Scientist: The target is an ABM domain-containing protein, with this sequence: MVYCIAEFKAKKGKEDELFNILKALETSTHEENGCIQYKVMRKIESPFAEGEHYGIVFNEIWESKEIFETHCQMPYIVQFFQQQCLDKSGLVEKWNVNLFE

The starting binder is a nanobody: QVQLVESGGGLVQPGRSLRLSCAASGYTSDIYIMAWYRQAPGKQRELVASITYFGFTIYADSVKGRFTISRDNGKNTVYLQMNSLKPEDTAVYYCNVDYTGYWGQGTQVTVSS

Where do they meet?

Colleague: All the structures and binding effects here are computed, with nothing measured in a lab. Numbering runs sequentially along each chain, without an antibody scheme. The site is mostly helical. The nanobody's CDR1 loop covers a hydrophobic patch of target Val78, Phe81 and Leu86 and hydrogen-bonds to target Gln82. CDR2 lies along the target from Phe68 to Gln73 and reaches Trp95 on a strand, while CDR3 rests against target Pro75 and Val78.

Scientist: What does Ile33 to Leu do, in the nanobody's CDR1?

Colleague: It scores far above the start and becomes the current lead. Both isomers sit against target Gln73 and Val78, while binder Ser29 gains a hydrogen bond to target Asp87. Moving the branch away from the backbone may let the loop settle better, though the contacts hardly explain so large a gain.

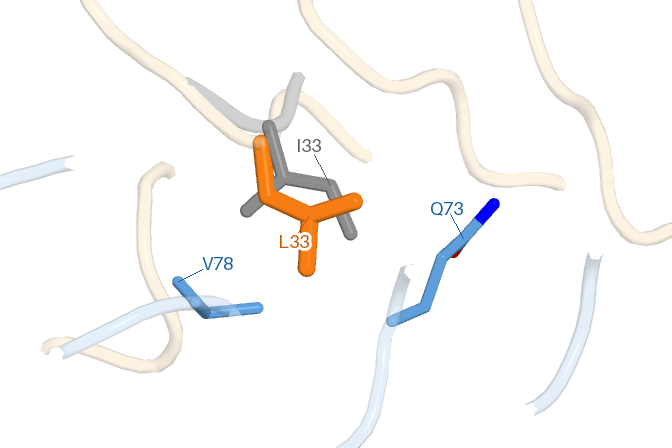
Ile33 to Leu beside target Gln73 and Val78, with the old side chain gray, the new one orange and target residues blue. These views use one predicted model apiece and draw its polar contacts as dashes; the description keeps to bonds found in a majority of the models.

Scientist: And Tyr32 to Leu, next door?

Colleague: Predicted affinity is much lower than the current lead's. Leucine still meets target Val78, Phe81 and Leu86, but the hydrogen bonds to target Cys72 and Gln82 vanish, and binder Ser29, Thr52 and Tyr53 lose contacts too. It probably fills this space less well than a ring.

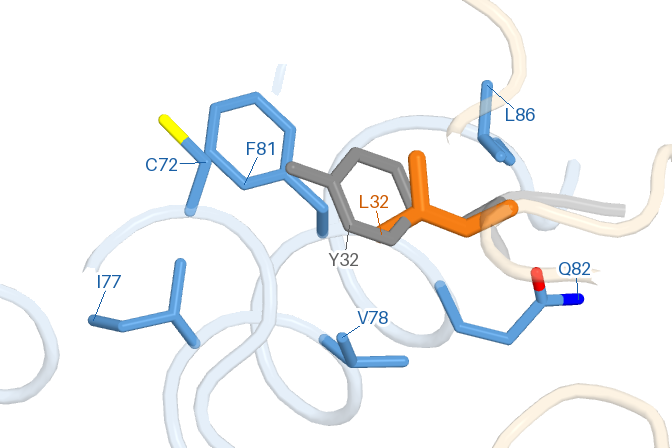
Tyr32 to Leu among target Cys72, Val78, Phe81 and Leu86.

Scientist: What about Tyr32 to Trp?

Colleague: That candidate scores below the current lead. Tryptophan keeps tyrosine's contacts and reaches target Trp95, but binder Phe54 loses target Phe81 and Val97, and binder Phe56 loses target Leu99. The larger ring seems to crowd CDR2.

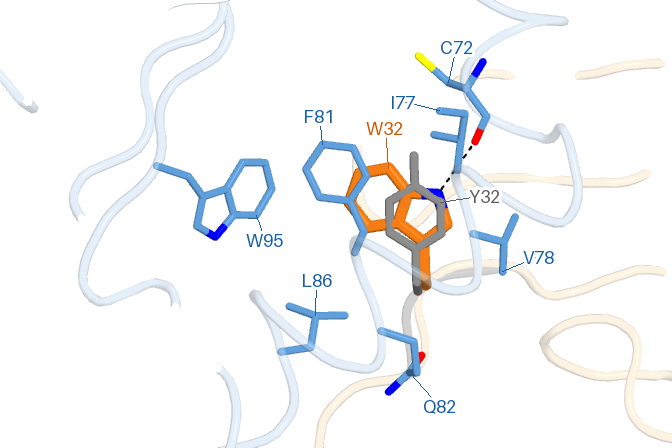
Tyr32 to Trp with target Cys72, Val78, Phe81, Leu86 and Trp95.

Scientist: And Tyr32 to Phe?

Colleague: Predicted affinity is higher, so Phe32 joins Leu33 in the current lead. Removing the hydroxyl ends the hydrogen bond to target Cys72's backbone, but the ring keeps its hydrophobic partners and now leans on target Gln82. The gain comes despite losses elsewhere, including a salt bridge from binder Lys64 to target Glu66. A plain phenyl ring apparently suits this greasy patch.

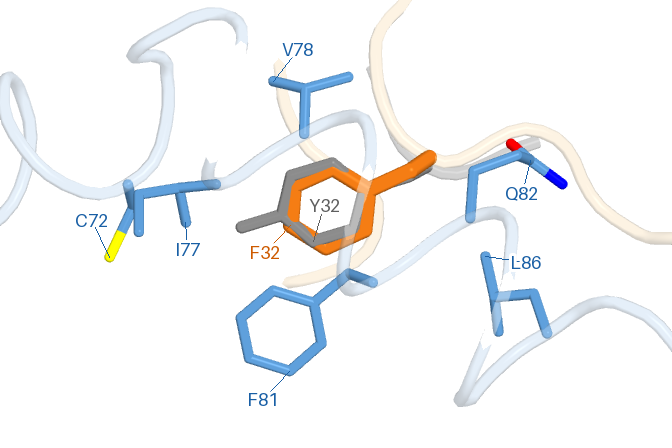
Tyr32 to Phe amid target Cys72, Val78, Phe81, Gln82 and Leu86.

Scientist: How does Asp30 to Leu fare, also in CDR1?

Colleague: It scores below the current lead. Leucine gains contact with target Leu86, but the backbone hydrogen bonds linking binder positions 30 and 32 to target Gln82 go, as does Ser29's bond to target Asp87. Those bonds appear to be worth more than the added hydrophobic contact.

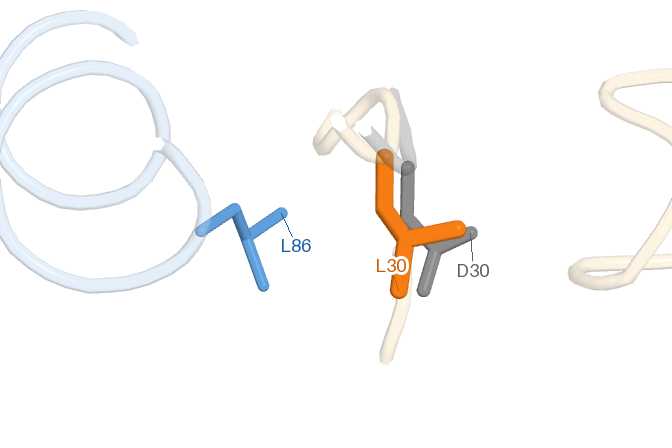
Asp30 to Leu next to target Leu86.

Scientist: Suppose Ser29 to Gly in CDR1 comes with Asp98 to Thr in CDR3?

Colleague: The pair lowers predicted affinity. Serine hydrogen-bonds to target Gln82 and Asp87, and aspartate lies against target Val78 and Gln82, whereas neither replacement stays in touch with the target. Either loss could be responsible.

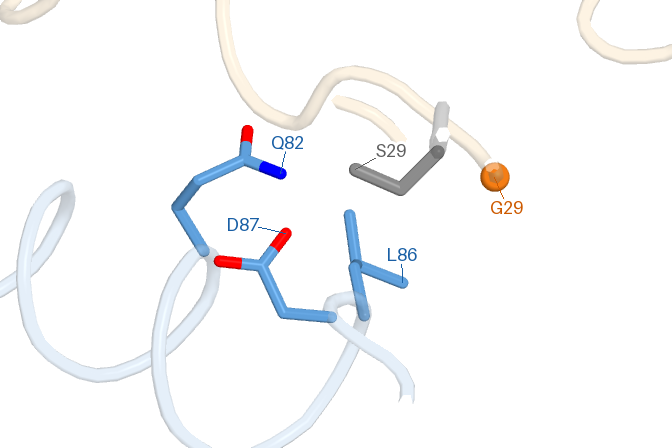
Ser29 to Gly near target Gln82, Leu86 and Asp87.

Scientist: What happens with Tyr53 to Glu, in CDR2?

Colleague: It scores far below the current lead. Tyrosine covers target Leu86 and Trp95, while glutamate only grazes Trp95, and CDR1 loses hydrogen bonds as well. A charged group is probably a poor match for that nonpolar surface.

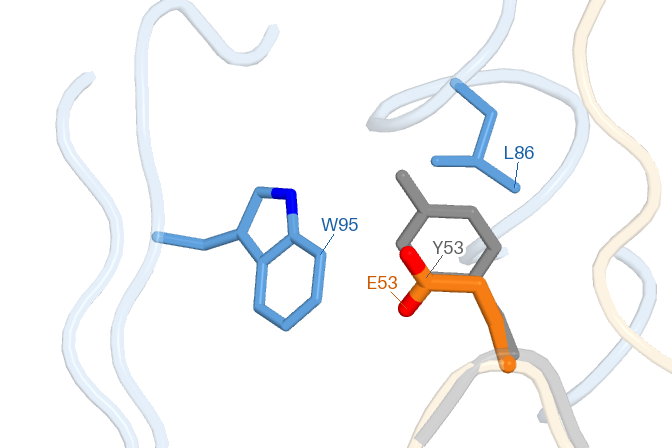
Tyr53 to Glu beside target Leu86 and Trp95.

Scientist: And Ser29 to Val together with Ser50 to Ile, in CDR1 and CDR2?

Colleague: Predicted affinity comes out lower. Valine trades serine's hydrogen bonds for contact with target Leu86, Asp87 and Lys88. Isoleucine cannot make Ser50's hydrogen bond to target Gln73, and binder Phe56 loses its backbone bond to that glutamine, although binder Tyr99 gains a bond there. Small polar residues may suit both spots, but their effects aren't separated.

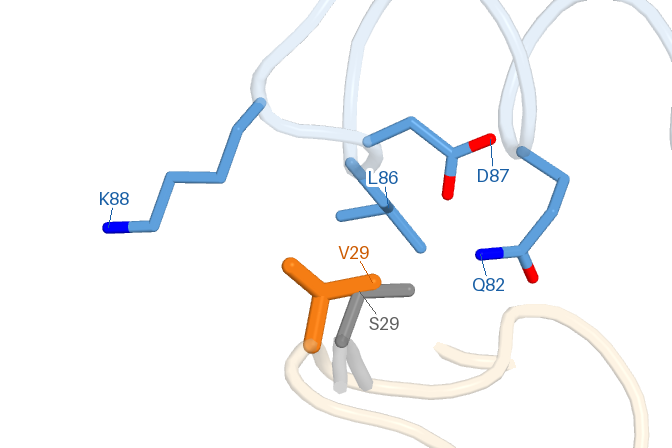
Ser29 to Val with target Gln82, Leu86, Asp87 and Lys88.

Scientist: How about Ile31 to Met in CDR1, plus Tyr99 to Asn in CDR3?

Colleague: This candidate scores far below the current lead. Position 31 only skims the target either way. Tyr99 hydrogen-bonds to target Gln73's backbone and lies against Gln73, Pro75 and Val78, a surface the short asparagine scarcely reaches. Losing the ring is the likelier cause, though it isn't isolated.

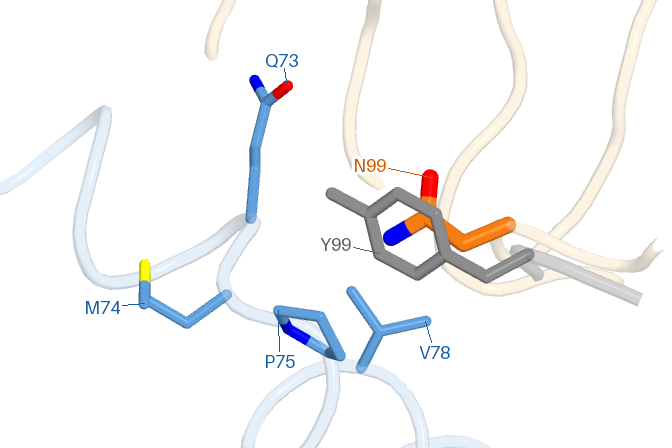
Tyr99 to Asn by target Gln73, Met74, Pro75 and Val78.

Scientist: What of Phe54 to Ile in CDR2, with Tyr99 to Trp?

Colleague: Together they give lower predicted affinity. Isoleucine keeps target Trp95 but exchanges target Phe81 for Val97. Tryptophan preserves the bond to target Gln73's backbone and the contacts with Pro75 and Val78, yet no longer nestles against Gln73. Either change in shape might loosen the fit.

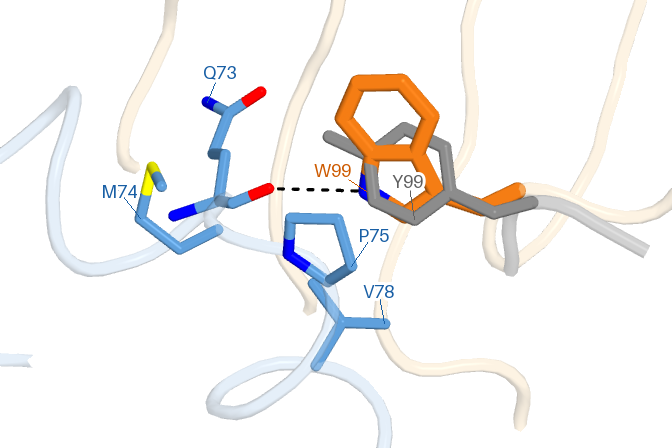
Tyr99 to Trp by target Gln73, Met74, Pro75 and Val78.

Scientist: And Tyr53 to Phe?

Colleague: It scores about level with the current lead, which keeps tyrosine. Both rings touch target Leu86 and Trp95, suggesting that the hydroxyl adds little.

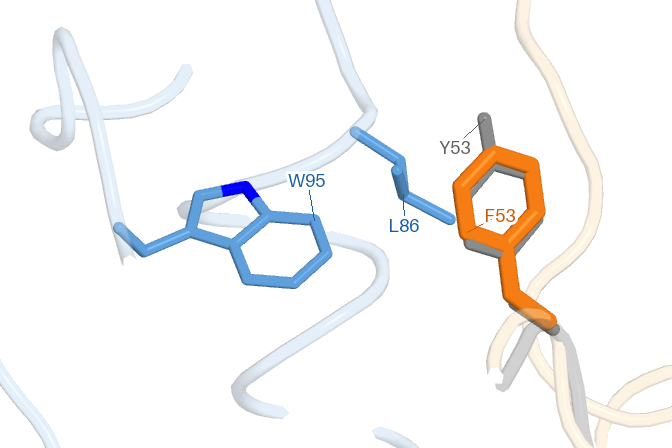
Tyr53 to Phe alongside target Leu86 and Trp95.

Scientist: What does Tyr53 to Leu give?

Colleague: Lower predicted affinity. Leucine holds on to target Leu86 but loses Trp95. Taken with glutamate and phenylalanine, this suggests that hydrophobicity helps here, and that it takes a ring to span both target residues.

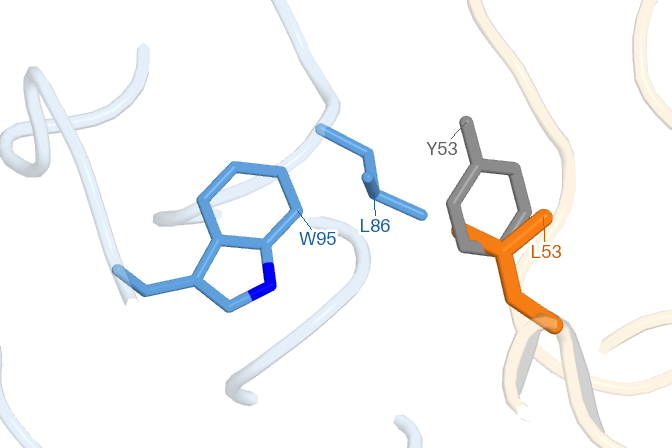
Tyr53 to Leu near target Leu86 and Trp95.

Scientist: How do Asp30 to Gly and, in CDR2, Phe56 to Tyr do together?

Colleague: They score below the current lead. Tyrosine keeps phenylalanine's contacts with target Phe68, Glu69, Cys72 and Gln73. Meanwhile, binder positions 29, 30 and 32 all lose hydrogen bonds to target Gln82. Flexible glycine may unsettle CDR1, though a cost from the tyrosine can't be excluded.

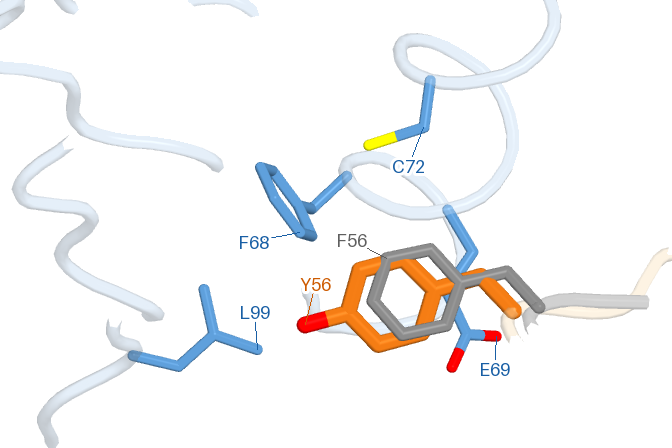
Phe56 to Tyr with target Phe68, Glu69, Cys72 and Leu99.

Scientist: What about Leu33 to Ile, the starting residue?

Colleague: Predicted affinity is far lower, so leucine stays. Target Gln73 and Val78 remain in contact, but binder Ser29 loses its bond to target Asp87. This mirrors the earlier swap and supports the idea that branching here affects the rest of the loop.

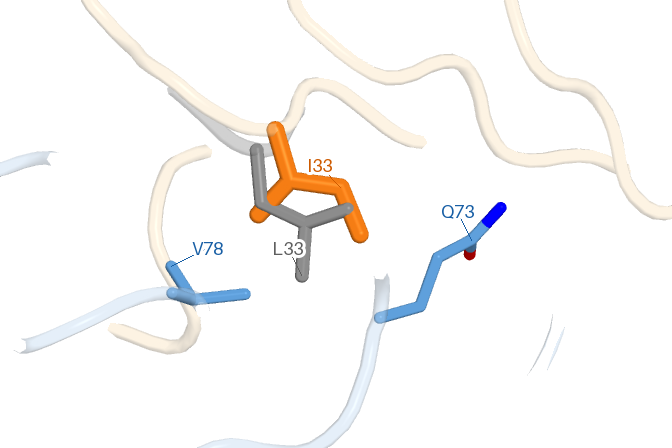
Leu33 to Ile beside target Gln73 and Val78.

Scientist: And Ile31 to Leu combined with Asp98 to Asn?

Colleague: The candidate scores above the current lead, and both swaps carry forward. Position 31 still just brushes target Gln82 and Leu86. Asparagine keeps aspartate's contacts with target Val78 and Gln82 and adds a hydrogen bond to Gln82. A neutral amide, able to donate as well as accept, plausibly fits better there, but neither swap can be credited alone.

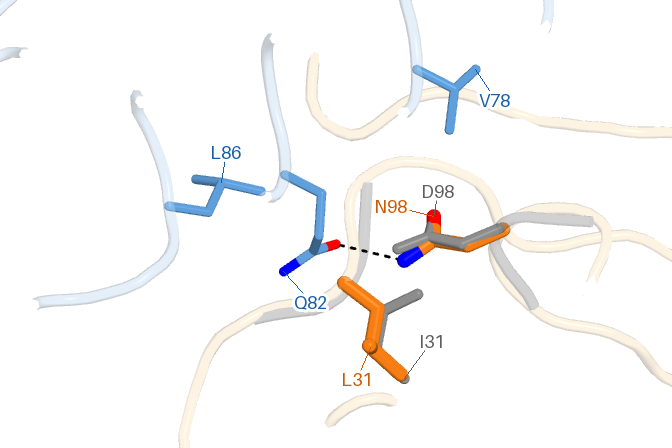
Asp98 to Asn and Ile31 to Leu around target Val78, Gln82 and Leu86.

Scientist: What does Thr57 to Gly do, in CDR2?

Colleague: Predicted affinity is essentially unchanged, and the current lead keeps threonine. It has only glancing contact with target Glu69 and Gln73, and glycine has none that lasts, so there is probably little to lose.

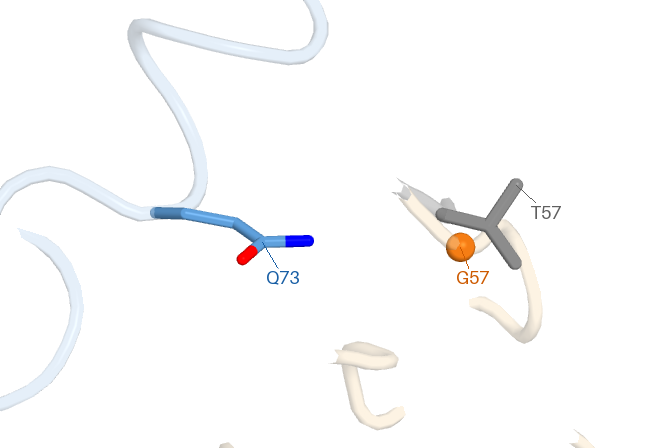
Thr57 to Gly near target Gln73.

Scientist: Which design is best overall?

Colleague: The one carrying Ile31 to Leu, Tyr32 to Phe, Ile33 to Leu and Asp98 to Asn. It scores far above the start, and its interface is predicted with confidence: QVQLVESGGGLVQPGRSLRLSCAASGYTSDLFLMAWYRQAPGKQRELVASITYFGFTIYADSVKGRFTISRDNGKNTVYLQMNSLKPEDTAVYYCNVNYTGYWGQGTQVTVSS

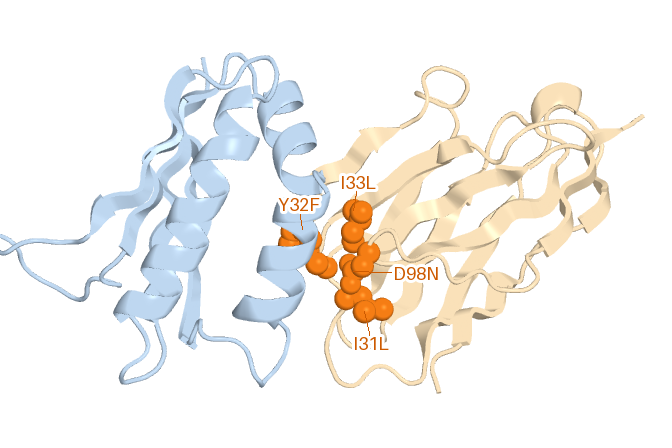
The whole final complex, with the target pale blue, the binder pale orange and side chains that differ from the start as orange spheres.

Scientist: So what does this target want from a binder?

Colleague: The predictions favor closely fitted hydrophobic side chains: Phe32 on target Val78, Phe81 and Leu86, Leu33 beside it, a ring at 53 near target Leu86, and probably Tyr99 over target Pro75. Binder Phe54 and Phe56 extend that surface. They also favor hydrogen-bond partners for the target's glutamines, with Ser29, Asn98 and the CDR1 backbone serving Gln82, and Ser50 and Phe56's backbone serving Gln73. They argue against isoleucine at binder position 33, leucine or tryptophan at 32, glutamate or leucine at 53, and giving up those hydrogen bonds for extra greasy contact.